# Fitting an antibody to a sulfur carrier protein

A lone histidine sits in a surface loop of the molybdopterin synthase sulfur carrier subunit from Pseudomonadota. Hydrophobic and charged neighbours complete the site addressed here by an antibody Fv. All structures and binding effects are computer predictions, not measurements.

Target: MTITVKFFASLREQVGKSEVQIESSDSLTVEQVWTKVCDNAPLPVHILMAVNKEYSKPDVLVQAGDEVAFFPPVTGG

Starting antibody: VH: QVQLVQSGAEVKKPGASVKVSCKASGYTITAVETNWVRQAPGQGLEWIGWIPPGDGQPKYNEKFKGRVTMTRDTSISTAYMELSRLRSDDTAVYYCATSTPGDGTPFAYWGQGTLVTVSS VL: DIQMTQSPSSLSASVGDRVTITCKASQNISLYLAWFQQKPGKAPKALIYSATSLQSGVPSRFSGSGSGTDFTLTISSLQPEDFATYYCQQDYSNDSTFGQGTKLEIK

Antibody residues are labelled VH or VL and numbered sequentially along each chain; unlabelled residues are the target's. At the outset, VH CDR-H2 meets Leu48, Glu54, Tyr55 and Lys57, while VL reaches Glu31, Leu43, Val45 and Lys57 through Asp59. Each variant is compared with the baseline, the best design so far.

## 1. What does VL Ser30→Phe do in CDR-L1?

Result: The substitution is predicted to be harmless, and the baseline stays. The serine hydrogen-bonds to Glu31, whereas phenylalanine only rests against it, and VL Tyr92 also loses its bond to that glutamate. The new packing may offset the lost polar contacts.

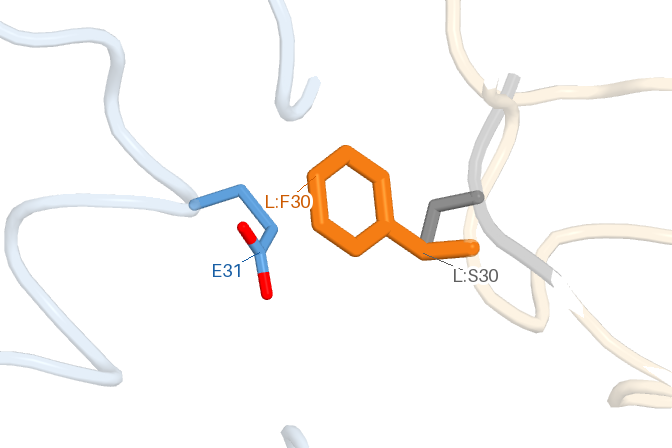
VL Ser30→Phe beside Glu31, with the old side chain gray, the new one orange and target residues blue. These views use one predicted model apiece and draw its polar contacts as dashes; the text counts only contacts that most of the models share.

## 2. How does VH Asp103→Ser fare in CDR-H3?

Result: Predicted binding is about the same, so aspartate remains. Either side chain only grazes His46 and Pro73, suggesting that the negative charge contributes little.

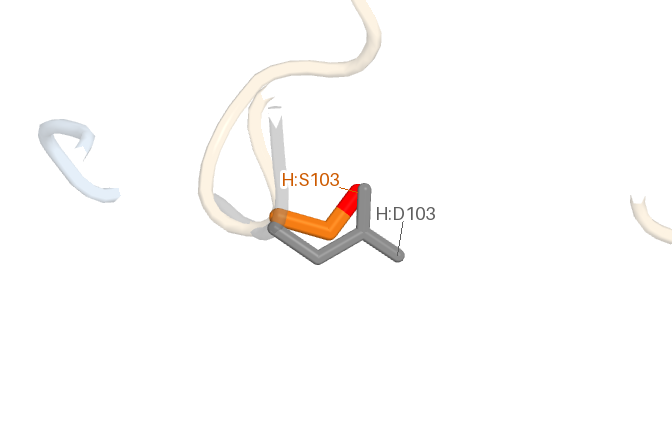
VH Asp103→Ser, with no target residue near enough to draw.

## 3. What about VH Gly104→Arg, next door?

Result: This variant is predicted to bind far more tightly and becomes the baseline. Glycine hardly reaches His46 and Pro73. Arginine hydrogen-bonds to the backbone of Val45 and His46 and lies against His46, Leu48 and Pro73. It probably suits this spot because its long stem can cover nonpolar surface while its tip donates hydrogen bonds.

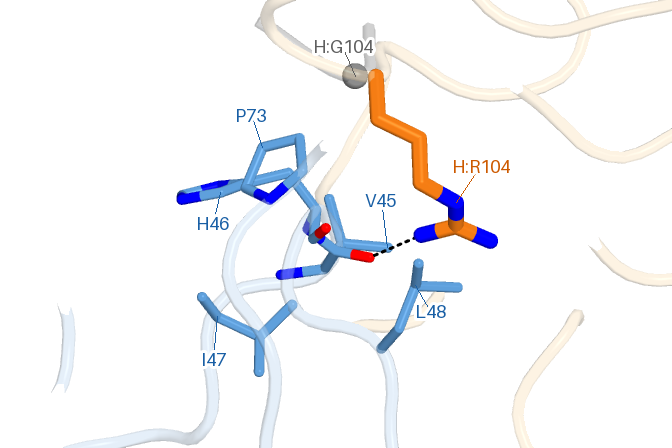
VH Gly104→Arg with Val45, His46, Leu48 and Pro73.

## 4. How does VH Arg104→Phe compare?

Result: The change is predicted to be very harmful, and arginine stays. No reliable binding pose emerges, so there are no new contacts to interpret. A plausible reason is that phenylalanine offers bulk but no side-chain donor for the target's backbone.

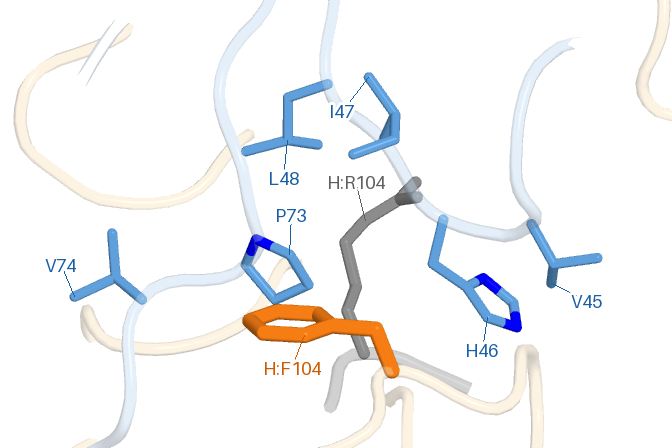
VH Arg104→Phe with Val45, His46, Leu48 and Pro73.

## 5. What happens with VL Tyr32→Arg?

Result: The variant is predicted to bind more weakly and is set aside. Arginine keeps this CDR-L1 position's packing on Val45 and Pro58 but loses tyrosine's hydrogen bond to the Leu43 backbone. VH Pro53 also leaves Tyr55, and VL Ser50 leaves Val45. A rigid ring may fit this largely nonpolar patch better than a flexible, charged chain.

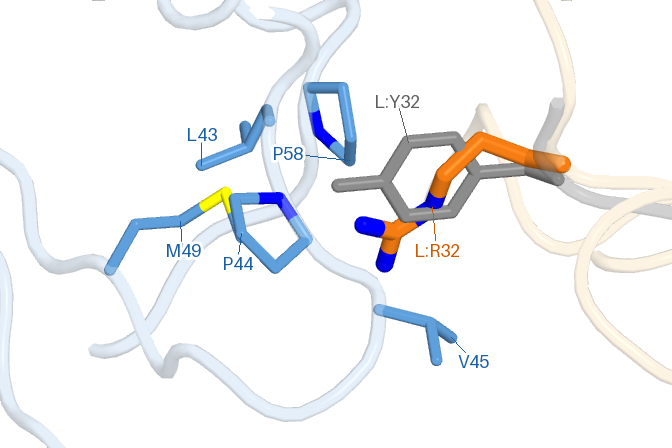
VL Tyr32→Arg with Leu43, Val45 and Pro58.

## 6. What is the effect of VH Asp103→Ile?

Result: Isoleucine is predicted to be harmful and is dropped. It merely brushes Pro73, but its neighbours suffer: VH Arg104 loses its backbone bond to His46, VL Tyr32 its bond to Leu43, and VH Pro53 its contact with Leu48. The branched hydrophobic group may shift CDR-H3.

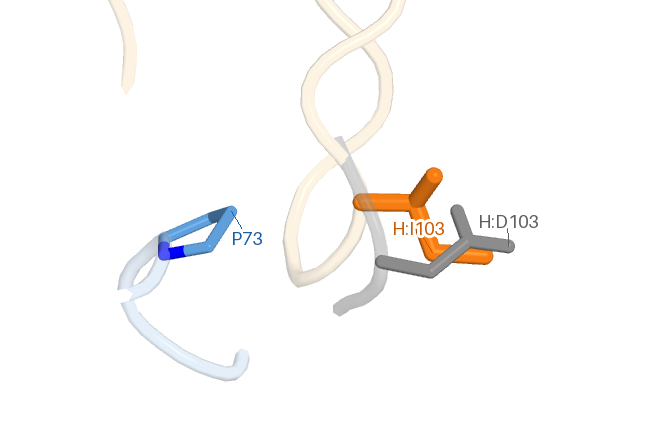
VH Asp103→Ile near Pro73.

## 7. Where does VH Arg104→Ser lead?

Result: Far weaker binding is predicted, with no dependable pose, and the baseline holds. Serine can donate a hydrogen bond, but it is probably too short to reach the Val45 and His46 backbone or cover Leu48 and Pro73.

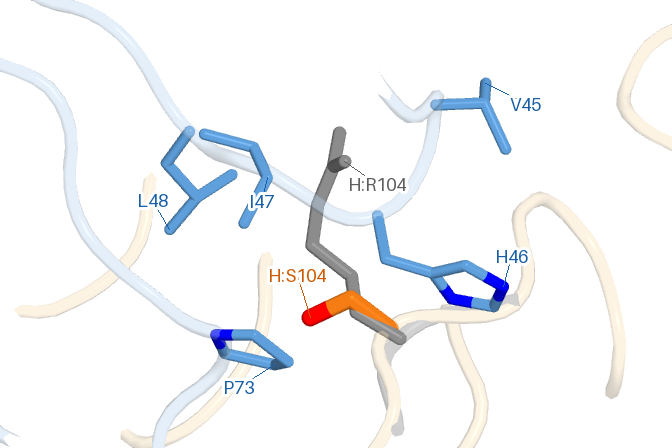
VH Arg104→Ser with Val45, His46, Leu48 and Pro73.

## 8. What does VL Tyr49→Leu do in the framework?

Result: This variant is predicted to bind more weakly, so tyrosine is retained. Its ring lies against Val45, while leucine makes no lasting contact with the target. Hydrophobic character seems insufficient without the ring's reach.

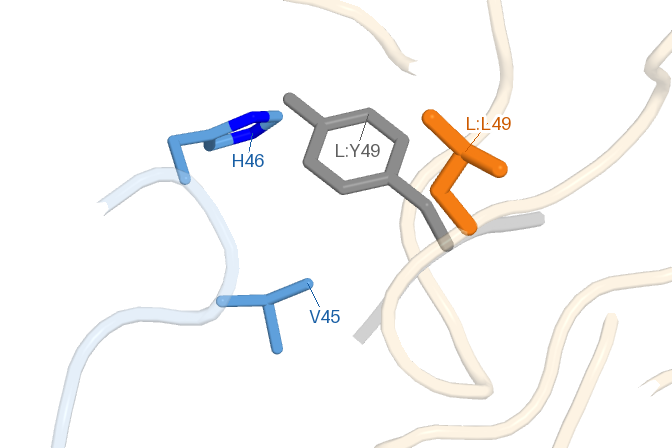
VL Tyr49→Leu near Val45 and His46.

## 9. How does VL Asn94→Thr fare in CDR-L3?

Result: Threonine is predicted to be helpful and joins the baseline. Like asparagine, it only skims Lys57, Asp59 and Val60, so its own contacts do not explain the gain. Elsewhere, VL Tyr32 adds a hydrogen bond to the Pro44 backbone, perhaps reflecting a small change in how VL sits.

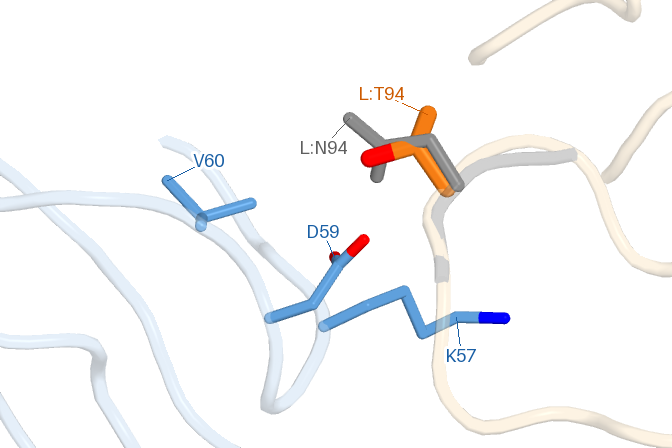
VL Asn94→Thr near Lys57, Asp59 and Val60.

## 10. What comes of VH Ala31→Ser/Arg104→Gly/Thr105→Trp?

Result: Together they are predicted to be very harmful, and none is kept. VH Gly104 lacks arginine's backbone bonds and packing, and VL Tyr32 loses its Pro44 bond. VH Trp105, like the threonine, finds no stable partner, while VH Ser31 only grazes Val74 through Gly76. A new salt bridge from VH Glu33 to Lys57 does not compensate. Losing arginine is the likeliest cause, though this variant cannot isolate it.

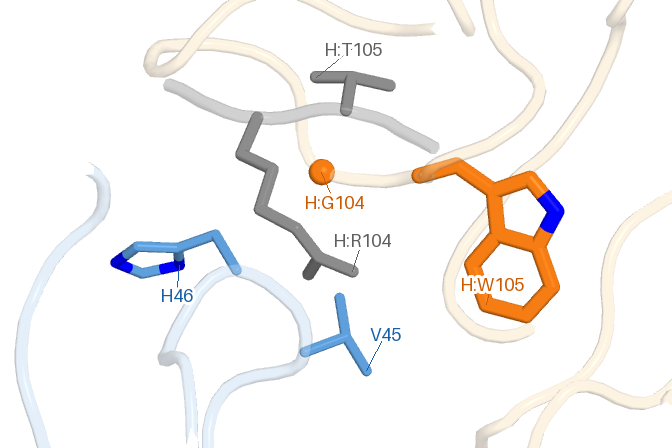
VH Arg104→Gly/Thr105→Trp near Val45 and His46, with the old binder laid onto the new pose.

## 11. What about VL Ser93→Lys in CDR-L3?

Result: The variant is predicted to bind far more weakly and is discarded. The serine lies at the fringe of Lys57 and Asp59, and lysine yields no trustworthy pose. Crowding or repulsion from Lys57 is possible, but the contacts cannot settle it.

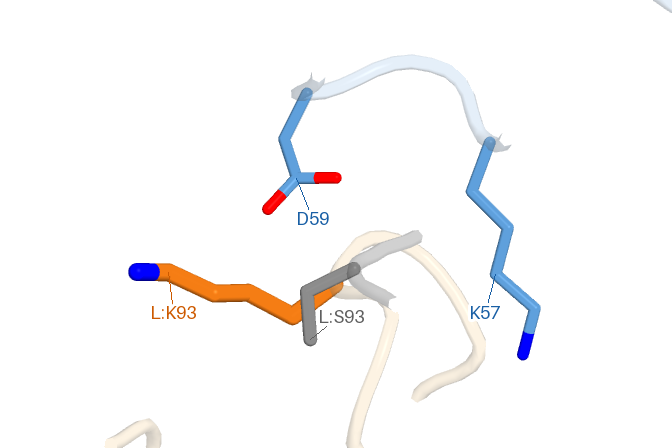
VL Ser93→Lys near Lys57 and Asp59.

## 12. How does VH Asp103→Leu compare?

Result: Leucine is predicted to be very harmful, so aspartate stays. The leucine scarcely meets Pro73, yet VH Arg104 loses its backbone bonds to Val45 and His46, and VH Pro53 leaves Leu48. Taken with serine and isoleucine, this suggests that a small polar residue here helps position the arginine.

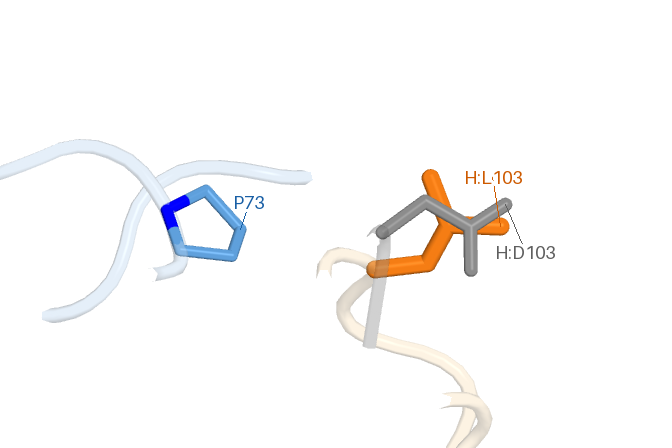
VH Asp103→Leu near Pro73, with the old binder laid onto the new pose.

## 13. What do VH Asp55→Asn/Gln57→Asn and VL Tyr32→Trp do together?

Result: The combination is predicted to bind more tightly and becomes the baseline. VL Trp32 gives up the Pro44 hydrogen bond but keeps the one to Leu43, and its larger ring adds packing on Leu43, Pro44 and Met49 to that on Val45 and Pro58. In CDR-H2, VH Asn57 hydrogen-bonds to Glu54, where glutamine had no steady contact. VH position 55 remains uninvolved. Either new interaction could help, and the credit cannot be divided.

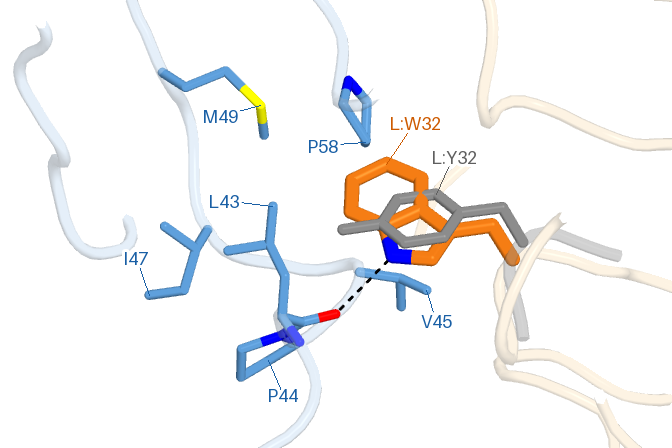
VL Tyr32→Trp with Leu43, Pro44, Val45, Met49 and Pro58.

## 14. What follows from VH Trp50→Leu/Lys59→Tyr and VL Ser30→Arg?

Result: Predicted binding is far weaker, and the baseline is unchanged. VH Leu50 keeps tryptophan's contact with Tyr55 but not Lys57, VH Tyr59 forfeits the salt bridge to Glu54, and VL Trp32 slips off Pro44. In return, VL Arg30 replaces a hydrogen bond to Glu31 with a salt bridge and packing, VH Thr28 meets Gly76, and VL Thr94 meets Lys57. The CDR-H2 losses may outweigh these gains, but no substitution is tested alone.

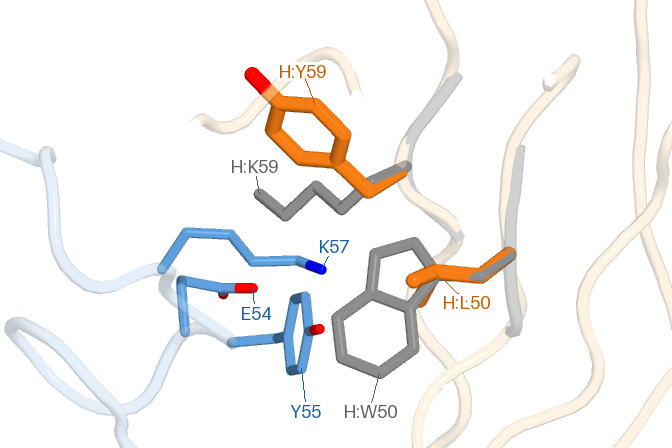
VH Trp50→Leu/Lys59→Tyr with Glu54, Tyr55 and Lys57.

## 15. What does VH Arg104→Gly do by itself?

Result: The reversal is predicted to be very harmful and is rejected. The backbone bonds to Val45 and His46 vanish, along with packing on Leu48 and Pro73. VL Trp32 also loses its Leu43 bond and Pro44 contact. VH Thr28 bonds to the Gly76 backbone and VL Tyr49 meets Val45, but neither appears to replace the arginine.

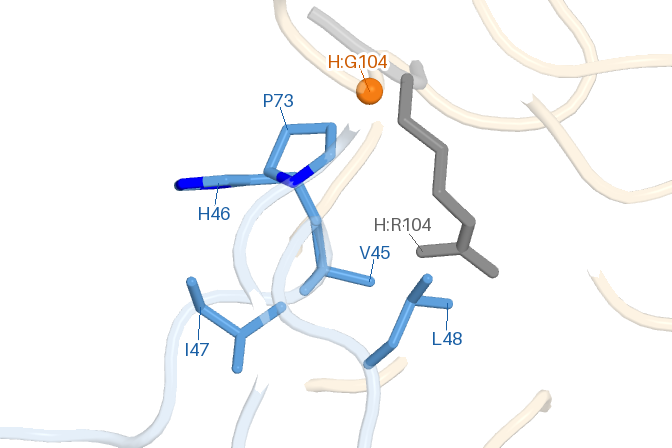
VH Arg104→Gly with Val45, His46, Leu48 and Pro73.

## 16. How do VH Arg104→Gly and VL Trp32→Tyr/Ser93→Gly fare together?

Result: This variant is predicted to bind far more weakly and is not adopted. Arginine's contacts are lost. VL Tyr32 regains the Pro44 bond but covers less surface, and VL Gly93 is as peripheral as the serine. New hydrogen bonds from VH Gly102 to Val74 and VL Thr94 to Asp59 bring no rescue. Removing arginine alone causes a large predicted loss, so the VL substitutions are hard to judge.

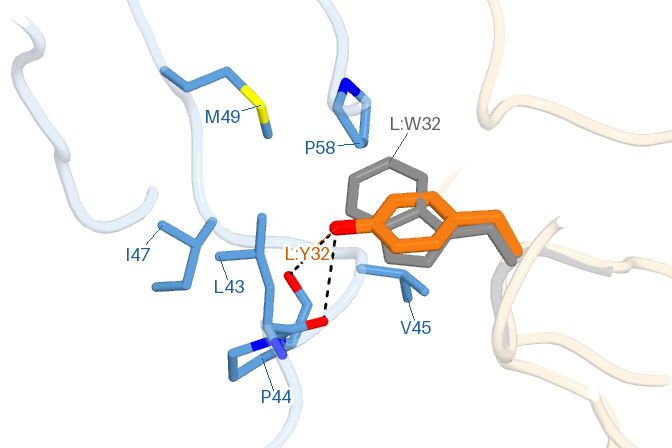
VL Trp32→Tyr with Leu43, Pro44, Val45, Met49 and Pro58.

## What does this target want from a binder?

Variant 13 is the best design, carrying VH Asp55→Asn/Gln57→Asn/Gly104→Arg and VL Tyr32→Trp/Asn94→Thr. It is predicted to bind far more tightly than the starting antibody, with a confidently modelled interface.

Final antibody: VH: QVQLVQSGAEVKKPGASVKVSCKASGYTITAVETNWVRQAPGQGLEWIGWIPPGNGNPKYNEKFKGRVTMTRDTSISTAYMELSRLRSDDTAVYYCATSTPGDRTPFAYWGQGTLVTVSS VL: DIQMTQSPSSLSASVGDRVTITCKASQNISLWLAWFQQKPGKAPKALIYSATSLQSGVPSRFSGSGSGTDFTLTISSLQPEDFATYYCQQDYSTDSTFGQGTKLEIK

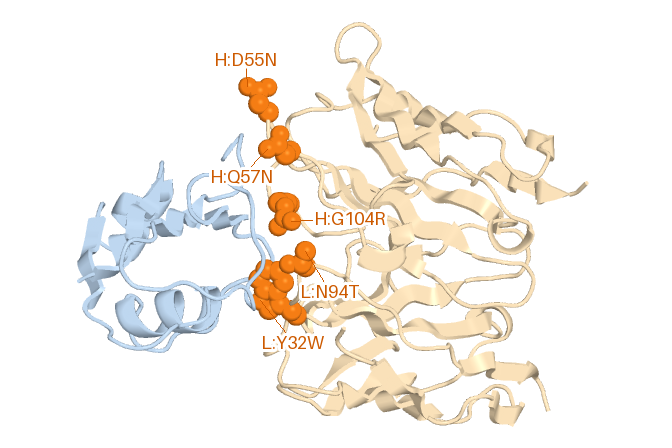
The final complex, with the target pale blue, the binder pale orange and side chains that differ from the start as orange spheres.

Above all, the predictions favor arginine at VH 104, long enough to bond to the Val45 and His46 backbone while covering Leu48 and Pro73. At VL 32 they favor an aromatic hydrogen-bond donor against the Leu43–Val45 loop and Pro58. They also prefer tyrosine to leucine at VL 49 and threonine to asparagine at VL 94.

Around this core, the best model gives charged residues complementary partners: VH Asn57 and VH Lys59 for Glu54, VL Asp91 for Lys57, and VL Ser30 and VL Tyr92 for Glu31. VH Trp50 covers Tyr55 and Lys57. These roles are less certain, since most are never tested singly and VL 30 tolerates phenylalanine.

The predictions argue against glycine, serine or phenylalanine at VH 104, arginine at VL 32, lysine at VL 93, and branched hydrophobic residues at VH 103, where a small polar side chain fares better.